User: Which surface does this antibody Fv cover on its target, the Activator of Hsp90 ATPase homologue 1/2-like C-terminal domain-containing protein?

Target: MSDPTLTDHSTTAEIHVARPPQVVWAELMHPSARWMLGMNVETDFMPGSPVTFEGHYMGREFADWGTVVAVERPRLLHFTHFSPTMGLPDVPENYHDIAITLEPDDSGTRVRVVERNIETADRAERAHALWTKALATLAGHD

Starting design: VH: QVQLVQSGAEVKKPGASVKVSCKASGYSFIFDFIHWVRQAPGQGLEWMGYILLPRAITKYNEKFRGKATMTSDTSASTAYMELSSLRSDDTAVYYCARQRQGENGMDYWGQGTTVTVSS VL: DIVMTQSPSTLSASVGDRVTITCKASQDISDFLAWYQQKPGKAPKLLISDASTLQSGVPSRFSGSGSGTEFTLTISSLQPDDFATYFCQQAKDYPRTFGQGTKLEIK

Co-folded model of the target and the binder:
């Protein structure tokens, strides 16, 4: 079966945080979740609600948006994401799918971000680099 | 070229409401911030908020929360701002202004709508 | 809120003069500053974004500089069309805020 819009690139980034999942979850859900490269994240974190990401990136102001898909405290935050700066139409097939999971381990929490439906391998590589930086901020590695 | 054309001047009594329109032409009315800025007589400029197109995501200056309501009609390429419970100190010129994604300035402004509130 | 303070409030000058207008931010705004010109009865017009980036169609006699908390707008040789009120505006954070304005008048 062929898909006329083949955008099935994805990326995974993860980091270990030496704190329990409940603490990491609270840091992730902070009202000013600026760990995403200094962006303001606005949402009520309710499934079906909008989420917005706004701020300056490389000296340019932008605002991205999406919808919260699922929230399972303290282990899963799932939302969609669309950036108008990518030059694509605002239609469902051009939204990326992002899932952030927290899994306990022997010494803290493994935080994993999976972003799916990325248009190209090059964009998936850039997304990996950006998520790696964001996760380092979340973990306090600035 | 790019134009933002606003509705005409309004004279209102205290307690009334007014709805100002801002119609875009000469470009795709998508992916922009449409800001609303007021200028009271003899005063400077005061940012009221924006509406982000096409999803109509709003952000308000807290001073105007509950006073201003921003909406849009993408099919008509038009943004709206409604002011409720008007008072004499709401007398001002109200501007809409465009900011494109990826830019840090408001590059095109409507001509302004004068709202006068008097008994 | 980030307070933007302009000086002077009024400036009298003659055609051909070099003029400068200063804008000070109450906190670091990097270079996220815009300058607008407003003539009587008209909407503001964007002159400069990002502290120093001249907008298309704006004469080269206009220039902007500064970063952090202190910024200037310079008109190198004043022309009759330049008599107007000038506003700075920070674009770092919300709410967006403007300076109180500088009215540039003919001497």
């Amino acid at each position: 079966m062929s898909d006329p819009t083949l955008t099935d690139h994805s990326t995974t980034a993860e980091i270990h945080v030496a704190r329990p999942p409940q603490v990491v979850w609270a840091e992730l859900m902070h009202p000013s979740a600026r760990w995403m490269l200094g962006m303001n994240v606005e949402t009520d974190f309710m499934p079906g609600s909008p989420v917005t990401f706004e701020g300056h990136y490389m000296g340019r102001e932008f605002a991205d948006w999406g919808t919260v898909v699922a929230v399972e405290r303290p282990r899963l935050l799932h939302f969609t994401h669309f950036s108008p700066t990518m030059g694509l139409p605002d239609v469902p097939e051009n939204y990326h799918d992002i899932a952030i999971t927290l899994e306990p381990d022997d010494s803290g929490t493994r935080v994993r971000v999976v972003e799916r439906n990325i248009e190209t391998a090059d964009r998936a590589e850039r997304a990996h680099a950006l998520w790696t930086k964001a996760l380092a901020t979340l973990a306090g590695h600035d | 070229q790019v134009q933002l054309v606003q509705s005409g001047a309004e004279v209102k009594k205290p307690g009334a409401s007014v709805k100002v329109s801002c119609k875009a032409s000469g470009y795709s009315f998508i992916f922009d911030f449409i800001h609303w800025v007021r200028q009271a007589p003899g005063q400077g400029l005061e940012w009221m908020g924006y509406i982000l197109l096409p999803r109509a995501i709003t952000k308000y200056n807290e001073k105007f929360r509950g006073k201003a309501t921003m909406t849009s009609d993408t099919s008509a390429s038009t943004a709206y701002m409604e002011l409720s419970s008007l008072r004499s100190d709401d007398t001002a010129v109200y501007y809409c202004a465009r900011q494109r994604q990826g830019e840090n300035g408001m590059d095109y402004w409507g001509q302004g709508t004068t709202v006068t509130v008097s008994s | 809120d980030i307070v933007m303070t302009q000086s002077p409030s009024t400036l009298s000058a003659s055609v051909g003069d070099r003029v400068t207008i200063t804008c000070k931010a109450s906190q670091d705004i990097s270079d996220f500053l815009a300058w607008y010109q407003q003539k009587p009865g008209k909407a503001p017009k964007l002159l400069i974004s990002d502290a120093s980036t001249l907008q298309s169609g704006v004469p080269s006699r206009f220039s902007g500089s500064g970063s952090g908390t202190e910024f200037t707008l310079t008109i190198s040789s004043l022309q009759p069309d330049d008599f107007a009120t000038y506003f700075c505006q920070q674009a770092k954070d919300y709410p967006r805020t403007f300076g109180q304005g500088t009215k540039l008048e003919i001497k």

Expert: It covers a face made mostly of strands, with charged and aromatic side chains, and reaches nearby loop and helical residues. Every structure and binding effect described here is computed, not measured.

Numbering is sequential along each chain and follows no antibody scheme. Antibody residues are marked heavy or light, and all others belong to the target. Each variant is compared with the reference, the best design so far.

User: What does leucine in place of light Phe32 do?

Expert: The phenylalanine, in CDR-L1, rests against His56 and Gly59. The edit is predicted to strengthen binding, and this variant becomes the reference. Leucine touches only His56, and heavy Tyr50 loses its hydrogen bond to Glu54, so the contacts do not explain the gain.

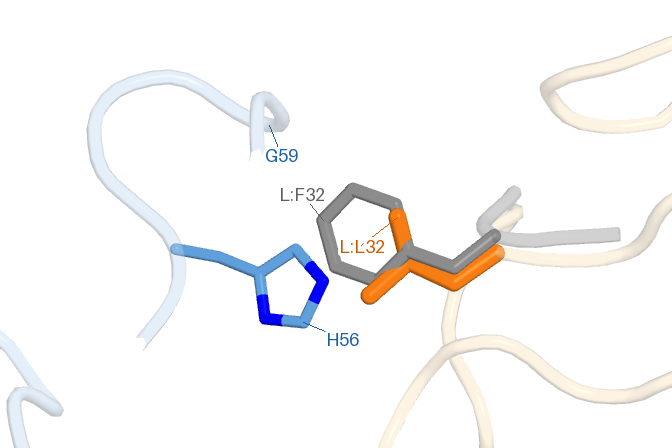
Leucine in place of light Phe32 beside His56 and Gly59, with the old side chain gray, the new one orange and target residues blue. Throughout, dashed lines are the polar contacts of just the one model drawn; only those that persist from model to model count as bonds in the text.

User: And leucine in place of light Arg96?

Expert: This CDR-L3 arginine forms a salt bridge with Glu61. The modelled interface deteriorates sharply, so arginine stays. The variant cannot be placed reliably on the target, plausibly because leucine leaves the Glu61 carboxylate without its positive partner.

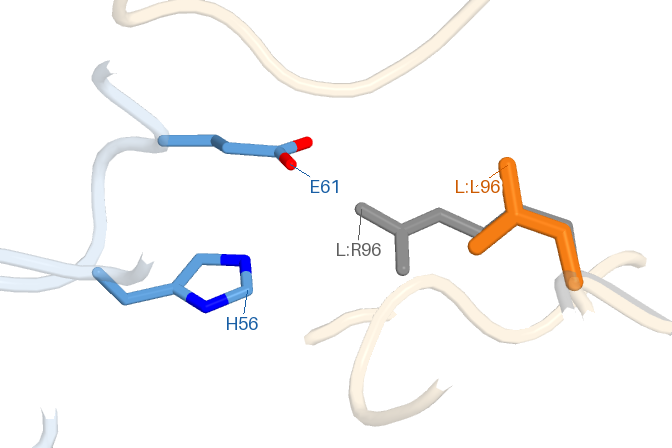
Leucine in place of light Arg96, overlaid on the reference pose with His56 and Glu61.

User: What about threonine in place of heavy Asn104?

Expert: From CDR-H3, the asparagine hydrogen-bonds to the backbone of Gly59 and Glu61. Threonine is predicted to destabilize the complex greatly and is dropped. No dependable binding arrangement emerges. Its shorter, branched side chain probably cannot reproduce the amide's bonds.

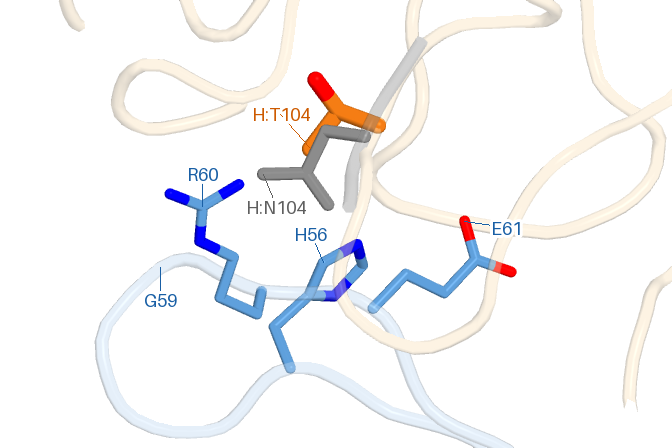
Threonine in place of heavy Asn104, with His56, Gly59, Arg60 and Glu61.

User: How about glycine in place of heavy Phe33, with aspartate in place of heavy Glu103?

Expert: The CDR-H1 phenylalanine lies against Glu61 and Ala63, while the CDR-H3 glutamate only grazes Arg60 and Glu61. The pair is far inferior by the score, and neither edit is kept. The antibody's placement becomes uncertain. Losing the ring is a likely cause, but the two effects cannot be separated.

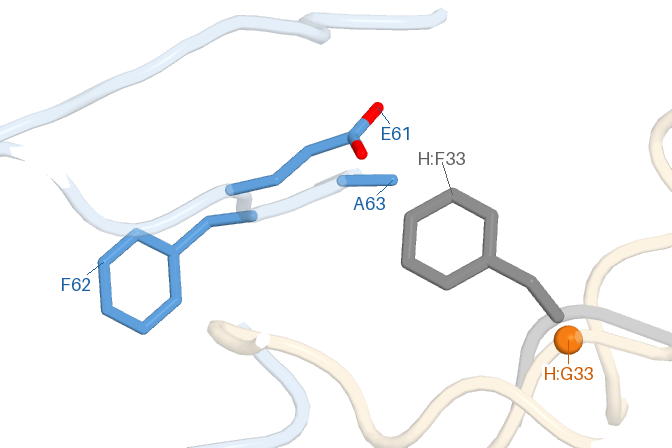
Glycine in place of heavy Phe33, overlaid on the reference pose with Glu61, Phe62 and Ala63.

User: What happens with glycine in place of light Ala91?

Expert: This CDR-L3 alanine hydrogen-bonds to His56 through its backbone. Glycine is predicted to diminish binding greatly, so the reference stands. The bond survives, and Glu54 even gains a hydrogen bond from heavy Tyr50 and a salt bridge from heavy Lys59. These contacts do not account for the loss, though glycine may loosen the loop.

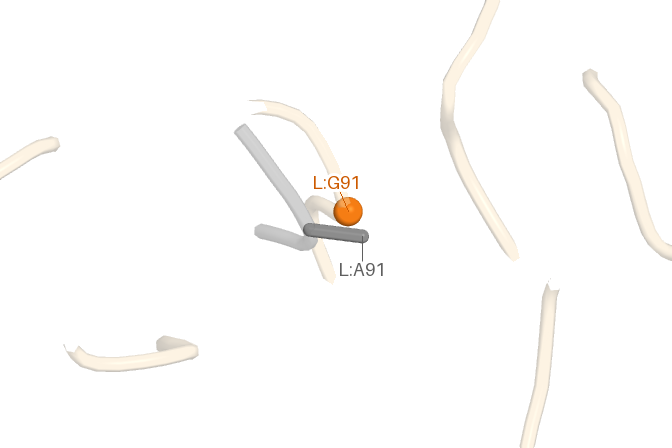
Glycine in place of light Ala91, with no target residue near enough to draw.

User: And glutamate in place of light Ala91?

Expert: The alanine's contact is again its backbone bond to His56. Predicted binding is essentially unchanged, and alanine stays. Glutamate keeps that bond, while heavy Gly102 loses its backbone bond to Arg60. Having a side chain here may matter more than which one it is.

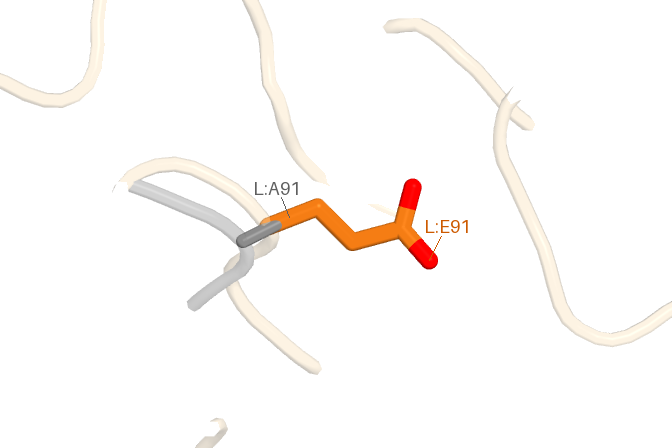
Glutamate in place of light Ala91, with no target residue within drawing range.

User: What does serine in place of light Asp50 do?

Expert: The aspartate, in CDR-L2, just brushes Gly59. The edit is predicted to weaken binding and is set aside. Serine makes no lasting target contact. So faint a contact explains little, though the aspartate's charge may help indirectly.

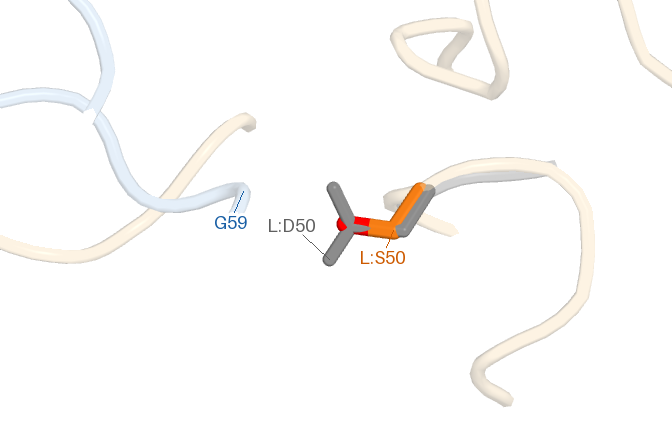
Serine in place of light Asp50, near Gly59.

User: What about glutamate in place of heavy Gly102?

Expert: The backbone of this CDR-H3 glycine hydrogen-bonds to Arg60 and to the backbone of Glu61. The modelled interface deteriorates, and glycine is retained. Glutamate preserves both bonds and adds packing against Arg60 and Thr85, so the cost may lie in fitting a side chain into this close approach.

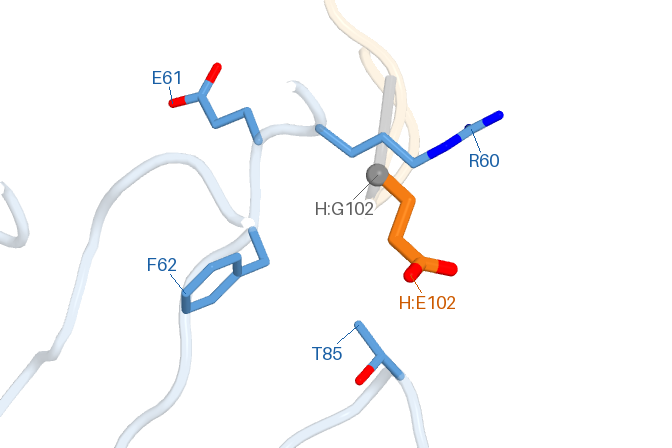
Glutamate in place of heavy Gly102, with Arg60, Glu61, Phe62 and Thr85.

User: And asparagine in place of heavy Phe31, with leucine in place of heavy Glu103?

Expert: The CDR-H1 ring nestles among Trp65, Phe82, Pro84 and Asp90, and the glutamate skims Arg60 and Glu61. Together the edits are predicted to diminish binding, so neither carries forward. Asparagine touches only Pro84, bonding to its backbone. Leucine grazes Glu61, and heavy Gln101 gains contact with Phe62. A polar residue may suit this largely hydrophobic patch poorly, though either edit could be responsible.

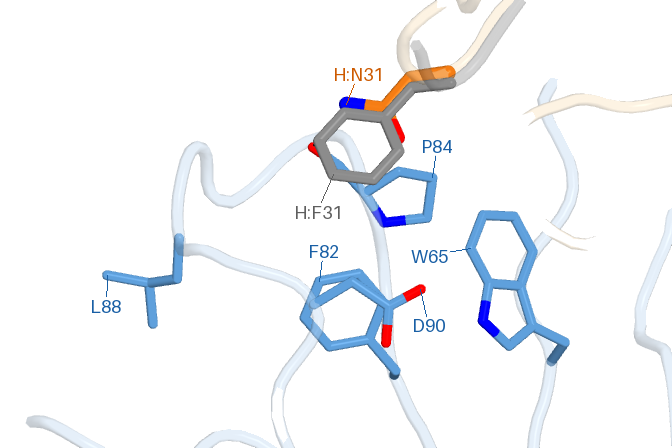
Asparagine in place of heavy Phe31, with Trp65, Phe82, Pro84, Leu88 and Asp90.

User: How does isoleucine in place of heavy Leu52 fare?

Expert: The leucine, in CDR-H2, sits against Ala63 and Trp65. Isoleucine is predicted to boost binding and joins the reference. It contacts only Trp65. Its different branching may fit the indole better, although the contacts alone do not show why.

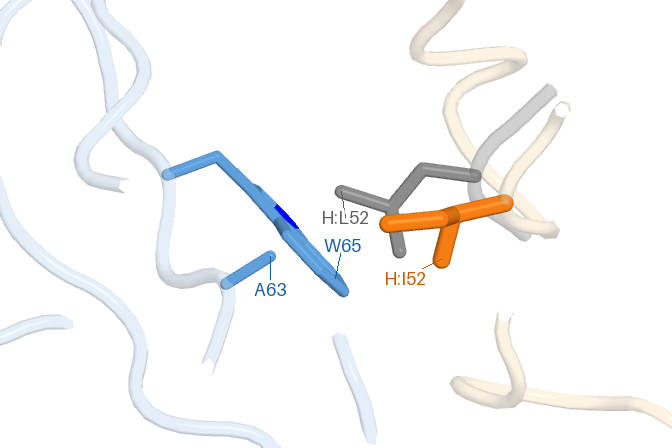
Isoleucine in place of heavy Leu52, with Ala63 and Trp65.

User: What about histidine in place of heavy Phe33, with glutamine in place of light Asp50?

Expert: The phenylalanine covers Glu61 and Ala63, and the aspartate hardly reaches Gly59. This combination is predicted to destabilize the complex severely and is discarded. No trustworthy pose results. Histidine may be too polar to replace the phenyl ring, but changing light Asp50 alone also carries a cost with serine, so both edits may contribute.

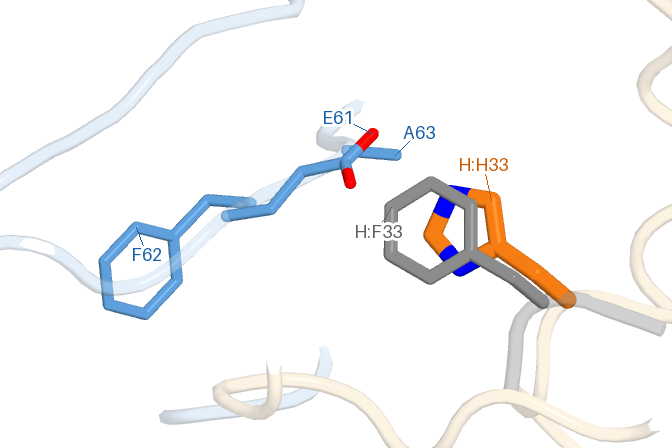
Histidine in place of heavy Phe33, with Glu61, Phe62 and Ala63.

User: And tyrosine in place of heavy Gln101?

Expert: This CDR-H3 glutamine hydrogen-bonds to the Ala63 backbone and leans on Pro84. By the score the variant is far inferior, so glutamine remains. Tyrosine meets Phe62, Ala63, Pro84 and Thr85 and bonds to Asp64 and Ser83, but the Ala63 backbone bond disappears.

Elsewhere, heavy Lys59 gains contact with Glu54, and heavy Asn104 trades its Glu61 backbone bond for one to His56. Heavy Ile52 leaves Trp65, and heavy Pro54 leaves Asp90. The bulky ring seems to make its contacts by shifting the surrounding interface.

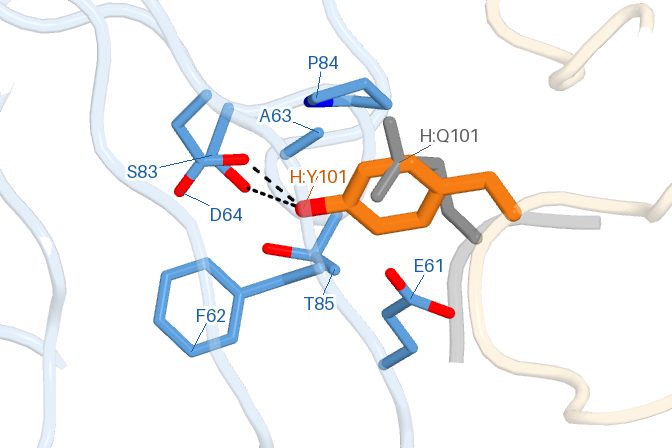
Tyrosine in place of heavy Gln101, with Glu61 through Asp64 and Ser83 through Thr85.

User: What does valine in place of heavy Phe31 do?

Expert: The ring touches Trp65, Phe82, Pro84 and Asp90. The variant is about level by the score, and the reference is unchanged. Valine holds Trp65 and Pro84, while heavy Phe29 reaches Pro89 and heavy Pro54 reaches Trp65. A smaller hydrophobic residue apparently suffices, perhaps with help from those neighbours.

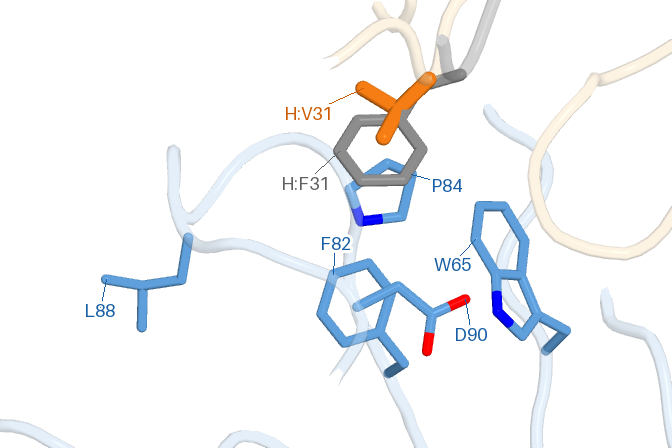
Valine in place of heavy Phe31, with Trp65, Phe82, Pro84, Leu88 and Asp90.

User: How about isoleucine in place of heavy Phe29, with alanine in place of heavy Pro54?

Expert: The CDR-H1 phenylalanine has no persistent target contact, and the CDR-H2 proline rests on Asp90. The modelled interface improves, and both edits enter the reference. Isoleucine likewise makes no stable contact, while alanine settles against Trp65. Heavy Phe33 adds contact with Phe62, and heavy Gln101 with Thr85. The loops may seat better, but neither edit can be credited alone.

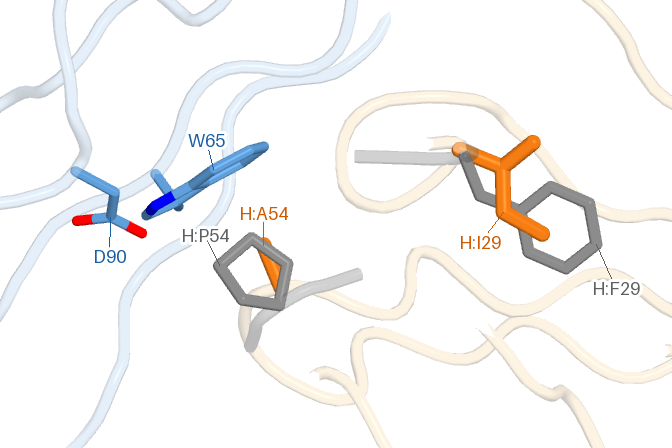
Alanine in place of heavy Pro54 and isoleucine in place of heavy Phe29, with Trp65 and Asp90.

User: Which design is best overall?

Expert: The one carrying light Leu32 with heavy Ile29, heavy Ile52 and heavy Ala54. It is far superior to the start by the score, and its interface is predicted with confidence.

Final design: VH: QVQLVQSGAEVKKPGASVKVSCKASGYSIIFDFIHWVRQAPGQGLEWMGYIILARAITKYNEKFRGKATMTSDTSASTAYMELSSLRSDDTAVYYCARQRQGENGMDYWGQGTTVTVSS VL: DIVMTQSPSTLSASVGDRVTITCKASQDISDLLAWYQQKPGKAPKLLISDASTLQSGVPSRFSGSGSGTEFTLTISSLQPDDFATYFCQQAKDYPRTFGQGTKLEIK

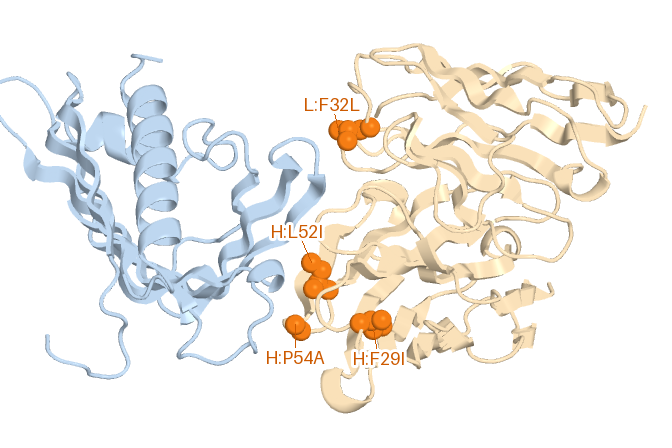
The whole final complex, with the target pale blue, the antibody pale orange and side chains that differ from the start as orange spheres.

User: What does this target want from a binder?

Expert: The predictions favor polar partners around Glu61: a positive charge at light Arg96, an amide at heavy Asn104, and the backbone bonds of heavy Gly102. Heavy Gln99 and light Tyr94 also bond to Glu61, though no variant tests them. Next to these, the predictions favor heavy Gln101 bonding to the Ala63 backbone and, judging only from paired edits, a phenyl ring at heavy Phe33.

Around Trp65 they favor hydrophobic side chains: phenylalanine or valine at heavy position 31, heavy Ile52, and heavy Ala54 in combination with heavy Ile29. Heavy Arg55 borders this patch and pairs with Asp90. At His56, light Leu32 is preferred to phenylalanine.

They disfavor uncharged leucine at light position 96, glycine at light 91, serine at light 50, threonine at heavy 104, and the bulkier residues tried at heavy 101 and 102. Extra contacts alone do not mean stronger predicted binding.